# Redesigning an antibody against a PASTA domain-containing protein

The target was a PASTA domain-containing protein from Streptosporangiaceae.

Target sequence, possibly a single domain: MGSALDRDNVHAFVCEVVEWVVDRIRHAERLPRRSRHVRLPDLTGLPVPEARLRAMEAGVTLTLVRTQPNPPPVPGMVIEQSPDPERRVRRDSAVTVWLRF

Starting antibody Fv, with heavy (HC) and light (LC) chains each numbered sequentially: VH: EVQLVESGPSLVKPSQTLSLTCSVTGDSITNHRWNWIRKFPGNKLEFMGYIFPDGIAIYKPSLKSRISITRDTSKNQYFLQLNSVTAEDTATYYCARPKGKDKSSRFILAYWGQGTSVTVSS VL: DIQMTQTTSSLSASLGDGITISCRASQDITDFLNWYQQKPDGTVKLLIYYADKLQSGVPSRFSGSGSGTDYSLTISNLEQEDIATYFCQQNMSLPLTFGGGTKLEIK

Computed backbone of the complex, before any changes:
Amino acid sequence: MGSALDRDNVHAFVCEVVEWVVDRIRHAERLPRRSRHVRLPDLTGLPVPEARLRAMEAGVTLTLVRTQPNPPPVPGMVIEQSPDPERRVRRDSAVTVWLRF
Amino acid sequence: EVQLVESGPSLVKPSQTLSLTCSVTGDSITNHRWNWIRKFPGNKLEFMGYIFPDGIAIYKPSLKSRISITRDTSKNQYFLQLNSVTAEDTATYYCARPKGKDKSSRFILAYWGQGTSVTVSS
Amino acid sequence: DIQMTQTTSSLSASLGDGITISCRASQDITDFLNWYQQKPDGTVKLLIYYADKLQSGVPSRFSGSGSGTDYSLTISNLEQEDIATYFCQQNMSLPLTFGGGTKLEIK
Repeated sequence: MGSALDRDNVHAFVCEVVEWVVDRIRHAERLPRRSRHVRLPDLTGLPVPEARLRAMEAGVTLTLVRTQPNPPPVPGMVIEQSPDPERRVRRDSAVTVWLRF
Repeated sequence: EVQLVESGPSLVKPSQTLSLTCSVTGDSITNHRWNWIRKFPGNKLEFMGYIFPDGIAIYKPSLKSRISITRDTSKNQYFLQLNSVTAEDTATYYCARPKGKDKSSRFILAYWGQGTSVTVSS
Repeated sequence: DIQMTQTTSSLSASLGDGITISCRASQDITDFLNWYQQKPDGTVKLLIYYADKLQSGVPSRFSGSGSGTDYSLTISNLEQEDIATYFCQQNMSLPLTFGGGTKLEIK
């Protein structure tokens, strides 16, 4: 087992195995594949339109928080995200992003 | 080594603005996310918000309408302003710095000030 | 917001004893859990991060355990200097939230 397996690595490994098993069952039953949990994408550094696309593809929703009043007419950029990328959350969970303009 | 020291008035009247200063030595406030935390009577701790190296601040949503966190990089200080205070804002206020800057450490609060007690009373 | 609960508000123990302080989260926080010690003089010190990792300079008689929603701080071989209030804190998501604290007294 060694020191190469810490808690984050063990969680990632178990999640991967579970997702693989669910995939095999759905394929055998010929049903659409949907996981009840999804990995959060890294949205930091993206403008809002790209962040929304990434969130939609990942199966989560966004809550946008402005950090400045009366922002200019440009897309905000994501400077902070919660929960952090790679965390597993329930599908359709809200992910909060803070925007800098 | 890194030290954080809170300062400001110990008594503030209701409806006024609470203003506190965190003075930092041993590190530059242009590094890390610099936090304000408060502890109410009864030992309840509350995260209030933090300020980025570039001066952008992020706040707990329930406080957003009344809170401002700012900085003065030339003095190596950052500040808390809390508007329209009531007796419920009576607490000990702490400044804090995280263990590091990255996602593995930026919300682990490794360095704390000694705290400053603030009473909101007529 | 993620609620953090420490159901025991105070504990009393003798020097040399071991104790365990519990902390429960309102949802799975996947080991994003930190423990802090606040001494009677008000000083706050990080003890444990990521549920079970010991902060540099903290004695090995402190240890953390748990997963999911249930976490514990264990202090073995209690010493006089361990008189303090202990807080858990989640960093799974913002806002950061803390448990209500557990005050340790030595009888």

All structures and binding outcomes here were predicted by computer, and none was measured in an experiment.

1. HC R33K, in CDR-H1, made no real difference to predicted binding and was not kept. Lysine formed the same salt bridge to target E80 that arginine had, suggesting that either positive side chain could serve here.

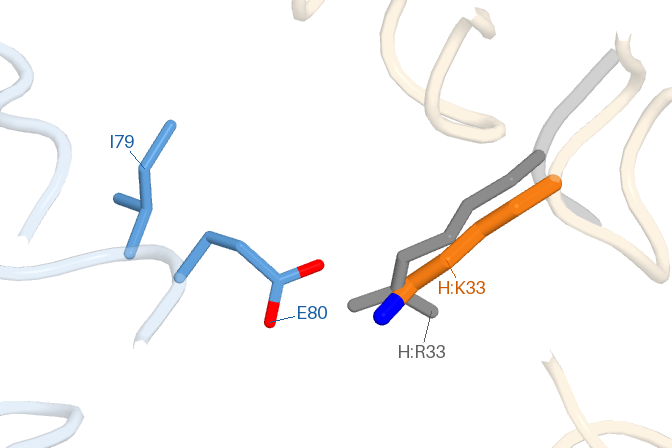
HC R33K near target I79 and E80, with the old side chain in gray, the new one in orange and target residues in blue. Here and below, any dashes link polar atoms that lie close in one sampled model; the discussion ignores those that don't recur across predictions.

2. HC D102N, in CDR-H3, came out level with the parent sequence in the prediction and was set aside. Neither residue held a steady contact with the target. Neighboring HC K103 came to rest against target P85, without evident benefit.

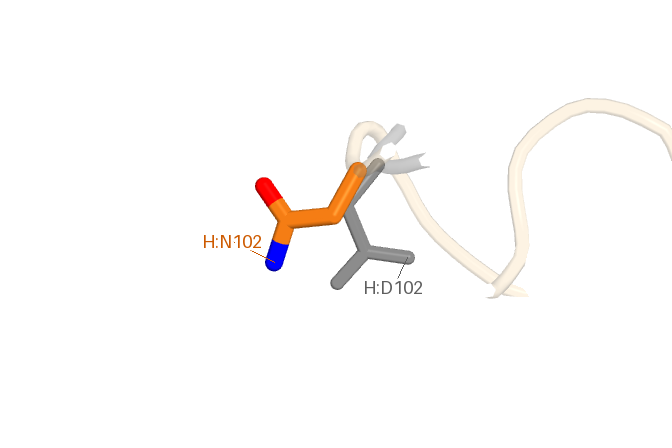
HC D102N, with no target residue near enough to draw.

3. For HC D54G, in CDR-H2, the predicted effect was neutral, so the parent sequence stayed. Glycine gave up the salt bridge to target R100, and nearby packing on target E80 and Q68 thinned, while HC K103 met target P85. The bridge appeared dispensable in this setting.

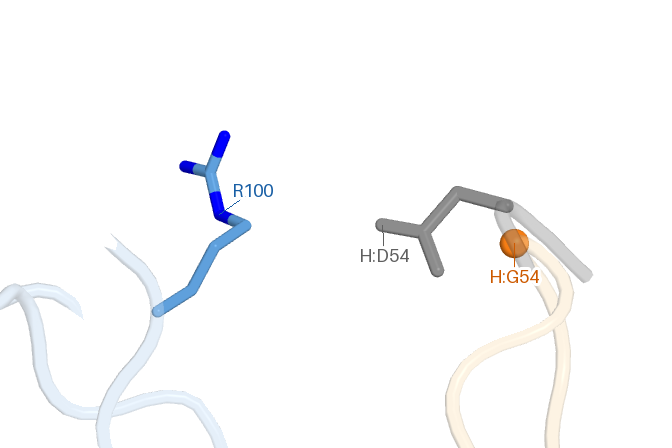
HC D54G beside target R100.

4. LC T30Y/F32Y/N91D, spanning CDR-L1 and CDR-L3, was a poorer predicted binder and was dropped. In the parent sequence, LC F32 lay against target R87, LC N91 grazed it, and LC T30 had no steady partner. The variant could not be placed reliably on the target, so its contacts offered no explanation.

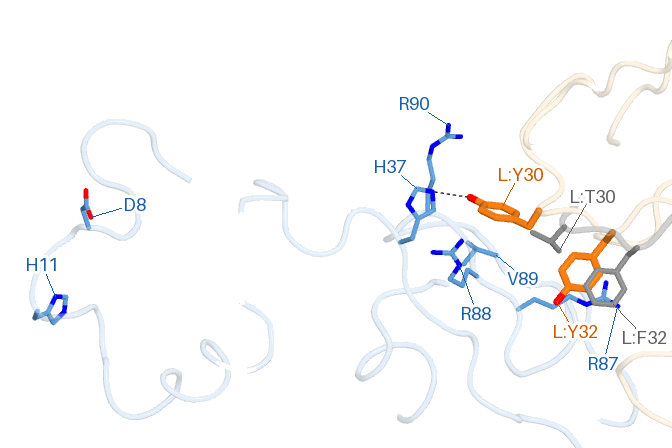
LC T30Y/F32Y with target D8, H11, H37 and R87 through R90.

5. HC R33L came out behind in the prediction and was discarded. No dependable complex emerged, but leucine cannot form a salt bridge with target E80. Since lysine had been tolerated, losing the positive charge was the likely cause.

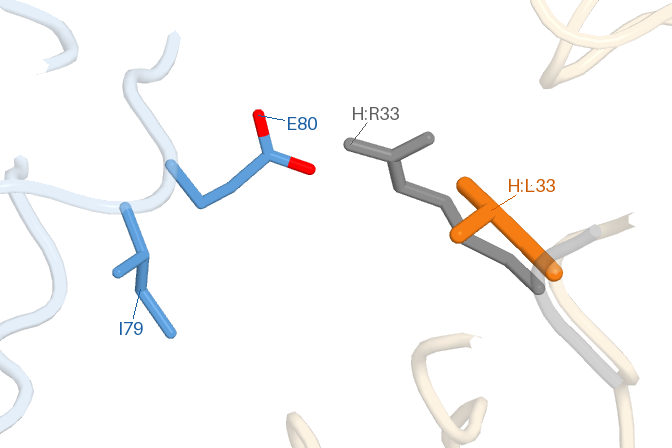
HC R33L near target I79 and E80.

6. HC D54Y/R106W with LC N91H had a strongly negative predicted effect and went no further. Aromatic rings replaced HC D54, which had paired with target R100, and HC R106 in CDR-H3, which had bridged target E80 and D84. LC N91 had only brushed target R87. Losing a cation beside two acids may have hurt, but the new arrangement was uncertain and no substitution was isolated.

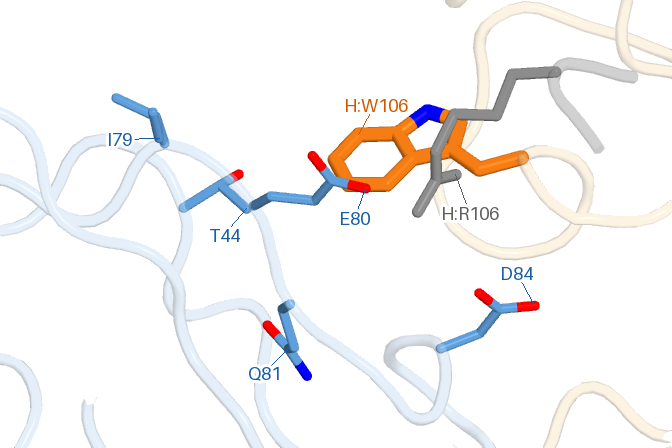
HC R106W among target T44, I79, E80, Q81 and D84.

7. LC S93D, in CDR-L3, left predicted binding about where it was and was not adopted. Aspartate kept serine's packing against target P83 and added a hydrogen bond to target S82, while HC R106 bonded to the backbone of target Q81. Such bonds may only repay the cost of stripping water from polar groups.

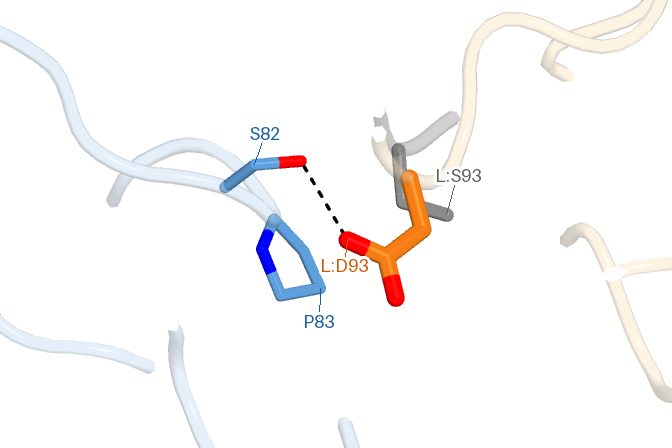
LC S93D beside target S82 and P83.

8. HC F52L, in CDR-H2, was a far better predicted binder and became the parent sequence. Phenylalanine had packed against target I79 and E80, which the smaller leucine only skimmed. Elsewhere, HC K103 gained packing on target P85 and a backbone hydrogen bond to target R87, while HC R106 lost its bridge to target E80. Removing the ring may have let the antibody settle differently, though the contacts did not clearly explain so large a gain.

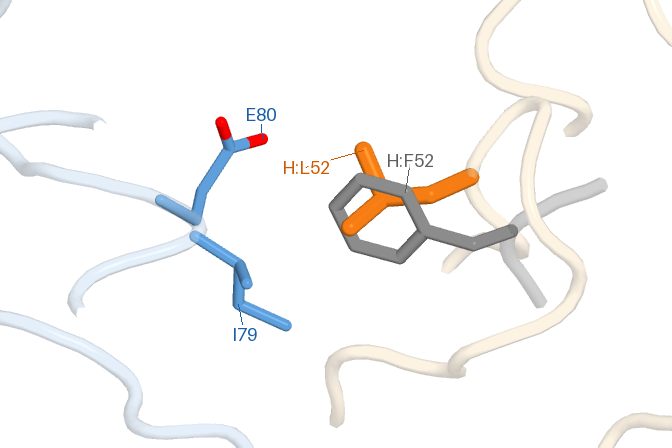
HC F52L next to target I79 and E80.

9. LC M92Q, in CDR-L3, roughly tied with the new parent sequence in the prediction and was not retained. The backbone hydrogen bond to target R87 survived. Glutamine exchanged methionine's packing on that arginine for a hydrogen bond to the backbone of target R88, apparently an even trade.

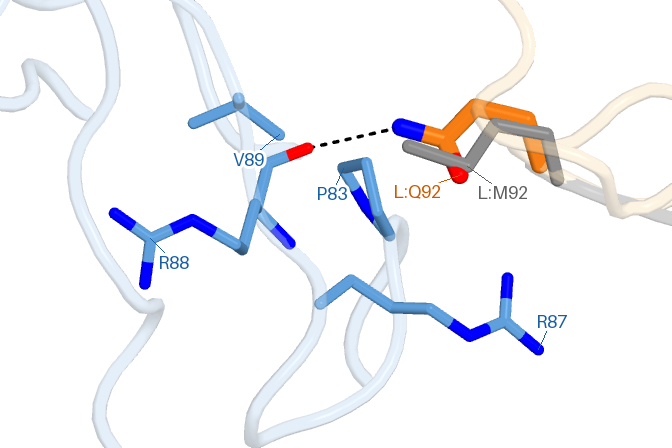
LC M92Q with target P83, R87, R88 and V89.

10. LC T30Y/F32Y/N91D, now on top of HC F52L, came out ahead in the prediction and was carried forward. Where threonine had made no lasting contact, LC Y30 hydrogen-bonded to target H37 and packed against target H37 and R88. LC Y32 preserved the packing on target R87, and LC D91 kept a backbone hydrogen bond to it that asparagine had by then acquired. The longer reach of LC Y30 was a plausible contributor, though it was not tested alone. The same trio had hurt in variant 4, so its value depended on the residue at HC 52.

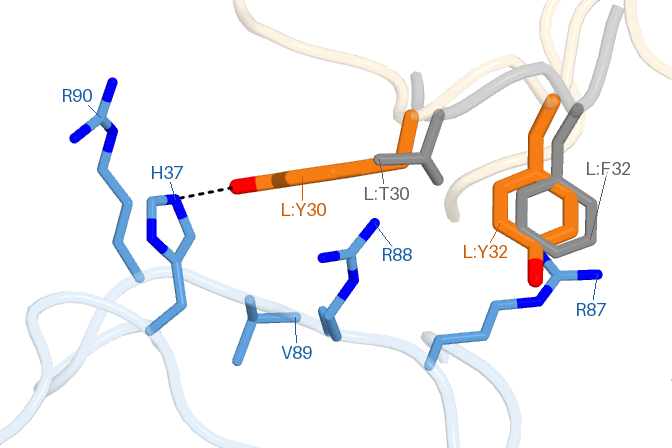
LC T30Y/F32Y with target H37 and R87 through R90.

11. HC I58Y, in CDR-H2, fell far behind in the prediction and was rejected. Isoleucine had nestled against target E80 and W98, whereas the variant had no trustworthy binding position. The longer, rigid tyrosine may not have fitted that space.

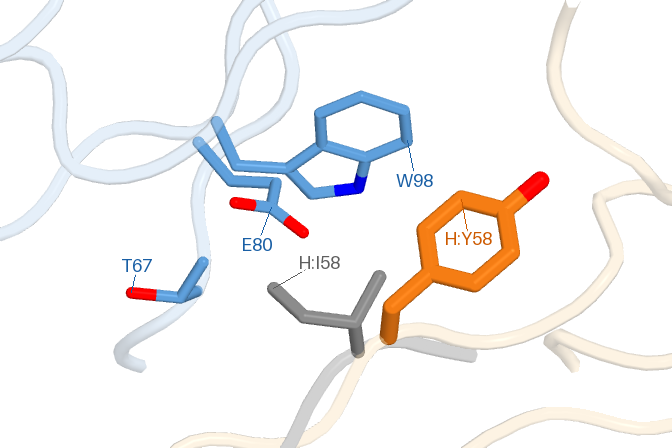
HC I58Y near target T67, E80 and W98.

12. For HC H32D/I108V with LC Y32F, the predicted effect was negative, and the parent sequence stood. HC 32 in CDR-H1 and HC 108 in CDR-H3 had no stable target contact before or after, and either ring at LC 32 lay against target R87. The contacts left this loss unexplained.

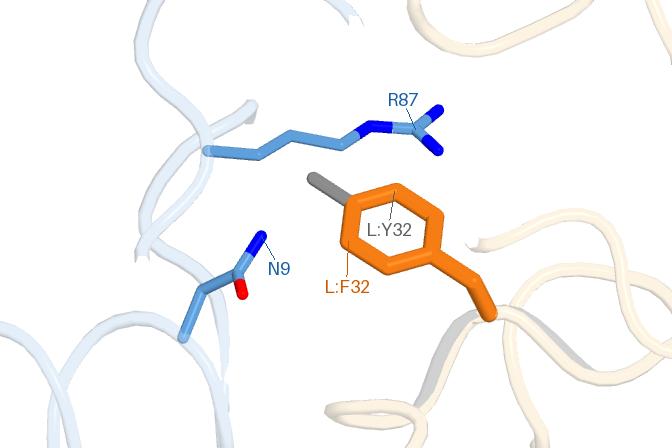
LC Y32F near target N9 and R87, with the old binder laid onto the new pose.

13. HC Y50W/D54N/R106I was a much poorer predicted binder and was abandoned. HC Y50, in CDR-H2, had both packed against and hydrogen-bonded to target E80, while HC D54 and R106 had formed salt bridges with target R100 and D84, respectively. Removing a hydroxyl and both charges probably cost too much polar pairing, although no reliable complex was available to confirm it.

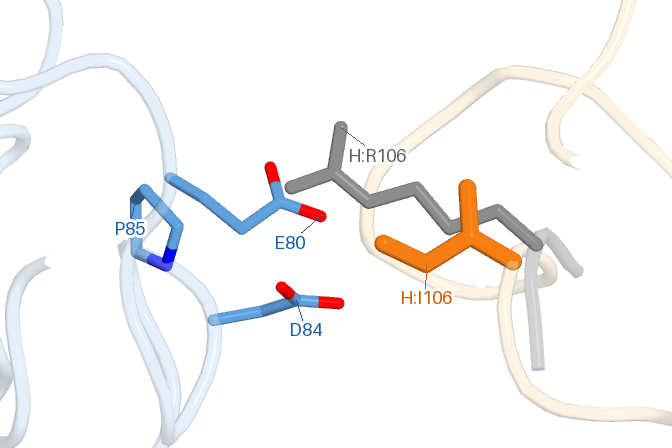
HC R106I near target E80, D84 and P85, with the variant laid onto the earlier design's pose.

14. LC M92Q, this time alongside LC T30Y/F32Y/N91D, had a positive predicted effect and joined the parent sequence. Glutamine again traded packing on target R87 for a hydrogen bond to the backbone of target R88, keeping its backbone bond to R87 and its contact with target P83. Now its neighbors gained too: LC Y32 hydrogen-bonded to target R87, LC D91 formed a salt bridge with it, and LC Y30 reached target V89. Those side chains were absent in variant 9, which probably explains the different outcome.

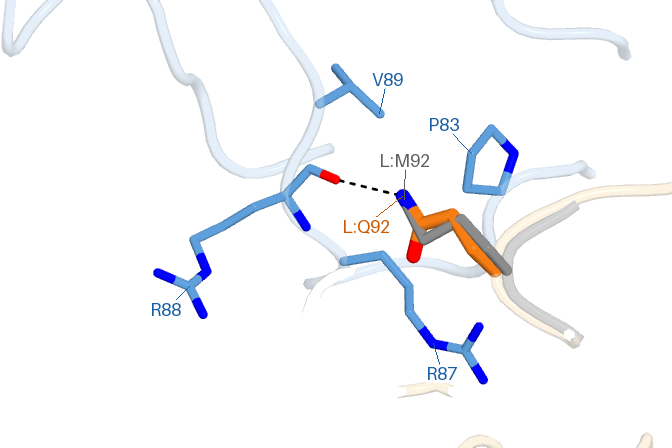
LC M92Q among target P83, R87, R88 and V89.

15. HC R106Q/F107S with LC Y30H came out far behind in the prediction and was not kept. In CDR-H3, HC Q106 reduced the salt bridge with target D84 to a hydrogen bond, and HC 107 remained a marginal contact. LC H30 still packed on target H37 and R88, but lost target V89 and hydrogen-bonded to the R88 backbone instead of H37. LC Y32 and Q92 lost their hydrogen bonds to target R87. New salt bridges, from HC R33 to target D84 and HC K103 to target D42, evidently did not compensate.

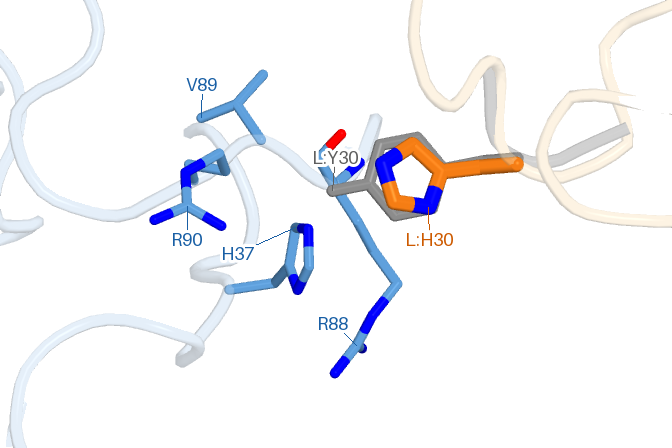
LC Y30H with target H37, R88, V89 and R90.

16. HC R33N/Y50N/I58W made a far poorer predicted binder, leaving the parent sequence in place. All three original residues had touched target E80. Neither asparagine held on to the target, and HC W58 packed only against target W98. HC R106 regained its bridge to target E80, but dismantling the cluster around that acid probably outweighed this.

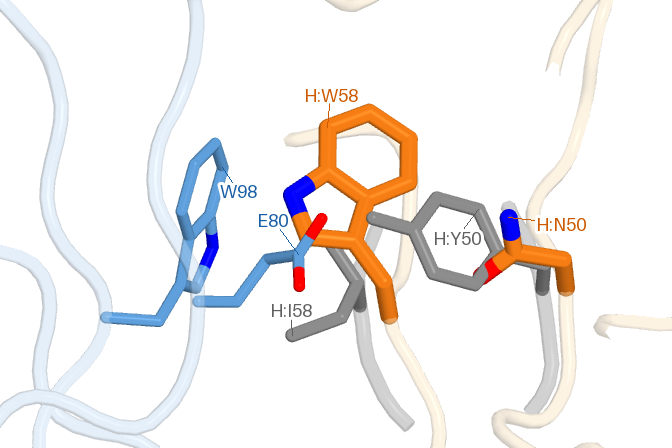
HC Y50N/I58W with target E80 and W98.

17. With HC Y50K/I58Y and LC Y32N, the predicted effect was sharply negative, and the variant was discarded. It removed the tyrosines that had packed against and hydrogen-bonded to target E80 and R87, along with the isoleucine beside target W98. Its placement was unresolved. HC I58Y had been very damaging alone, so the other substitutions could not be judged.

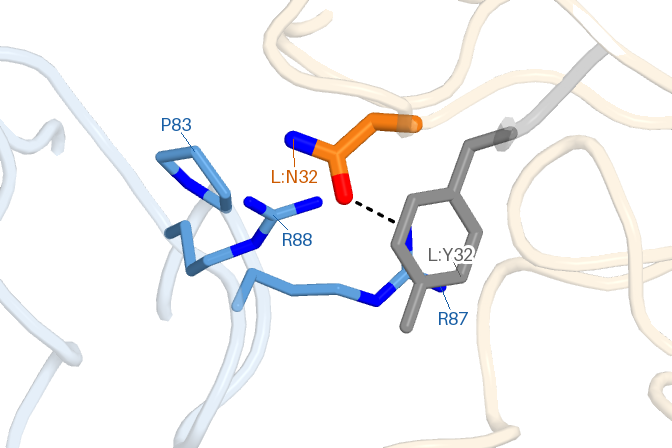
LC Y32N near target P83, R87 and R88.

18. HC I56V, in CDR-H2, came out neither ahead nor behind in the prediction and was not taken up. The shorter valine still packed against target T67 and I79 but no longer reached target R100, suggesting that this contact mattered little.

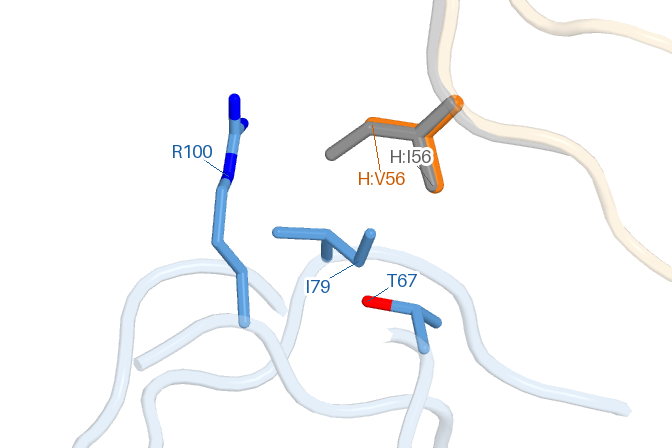
HC I56V with target T67, I79 and R100.

The best design overall was variant 14, which carried HC F52L and LC T30Y/F32Y/N91D/M92Q. It was a far better predicted binder than the starting antibody, with a confidently modelled interface.

Final sequence: VH: EVQLVESGPSLVKPSQTLSLTCSVTGDSITNHRWNWIRKFPGNKLEFMGYILPDGIAIYKPSLKSRISITRDTSKNQYFLQLNSVTAEDTATYYCARPKGKDKSSRFILAYWGQGTSVTVSS VL: DIQMTQTTSSLSASLGDGITISCRASQDIYDYLNWYQQKPDGTVKLLIYYADKLQSGVPSRFSGSGSGTDYSLTISNLEQEDIATYFCQQDQSLPLTFGGGTKLEIK

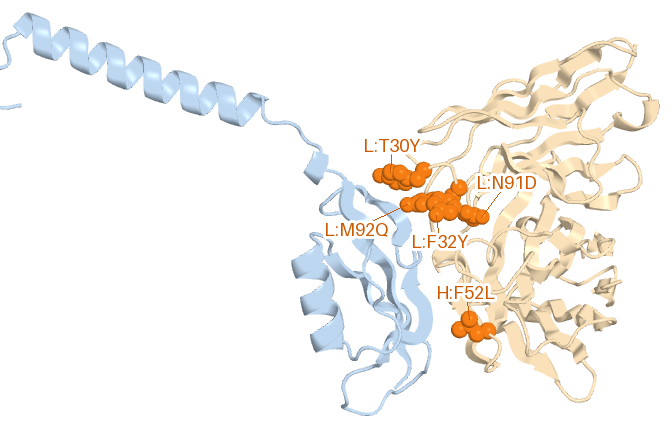
The whole final complex, with the target in pale blue, the antibody in pale orange and side chains that differ from the start as orange spheres.

Around target E80 and D84, the predictions favored positive charge supported by well-fitted packing. That meant arginine or lysine at HC 33, a hydrogen-bonding tyrosine at HC 50 and arginine at HC 106, though the latter two were only replaced in combinations. Aliphatic side chains did better than the aromatics tried at HC 52 and 58, with leucine preferred at the first and isoleucine, against target W98, at the second.

Around target H37 and R87 through V89, the predictions favored a cooperating polar set: tyrosines at LC 30 and 32 to pack and hydrogen-bond, aspartate at LC 91 to pair with target R87, and glutamine at LC 92 to reach the target backbone. The first three helped only once HC L52 was present, and the glutamine only after them. Contacts with target R100 looked optional, and an extra hydrogen bond from LC 93 brought no gain. The changes to avoid, by these predictions, were a large ring at HC 58, an uncharged residue at HC 33, and combinations that stripped polar partners from target E80, D84 or R87.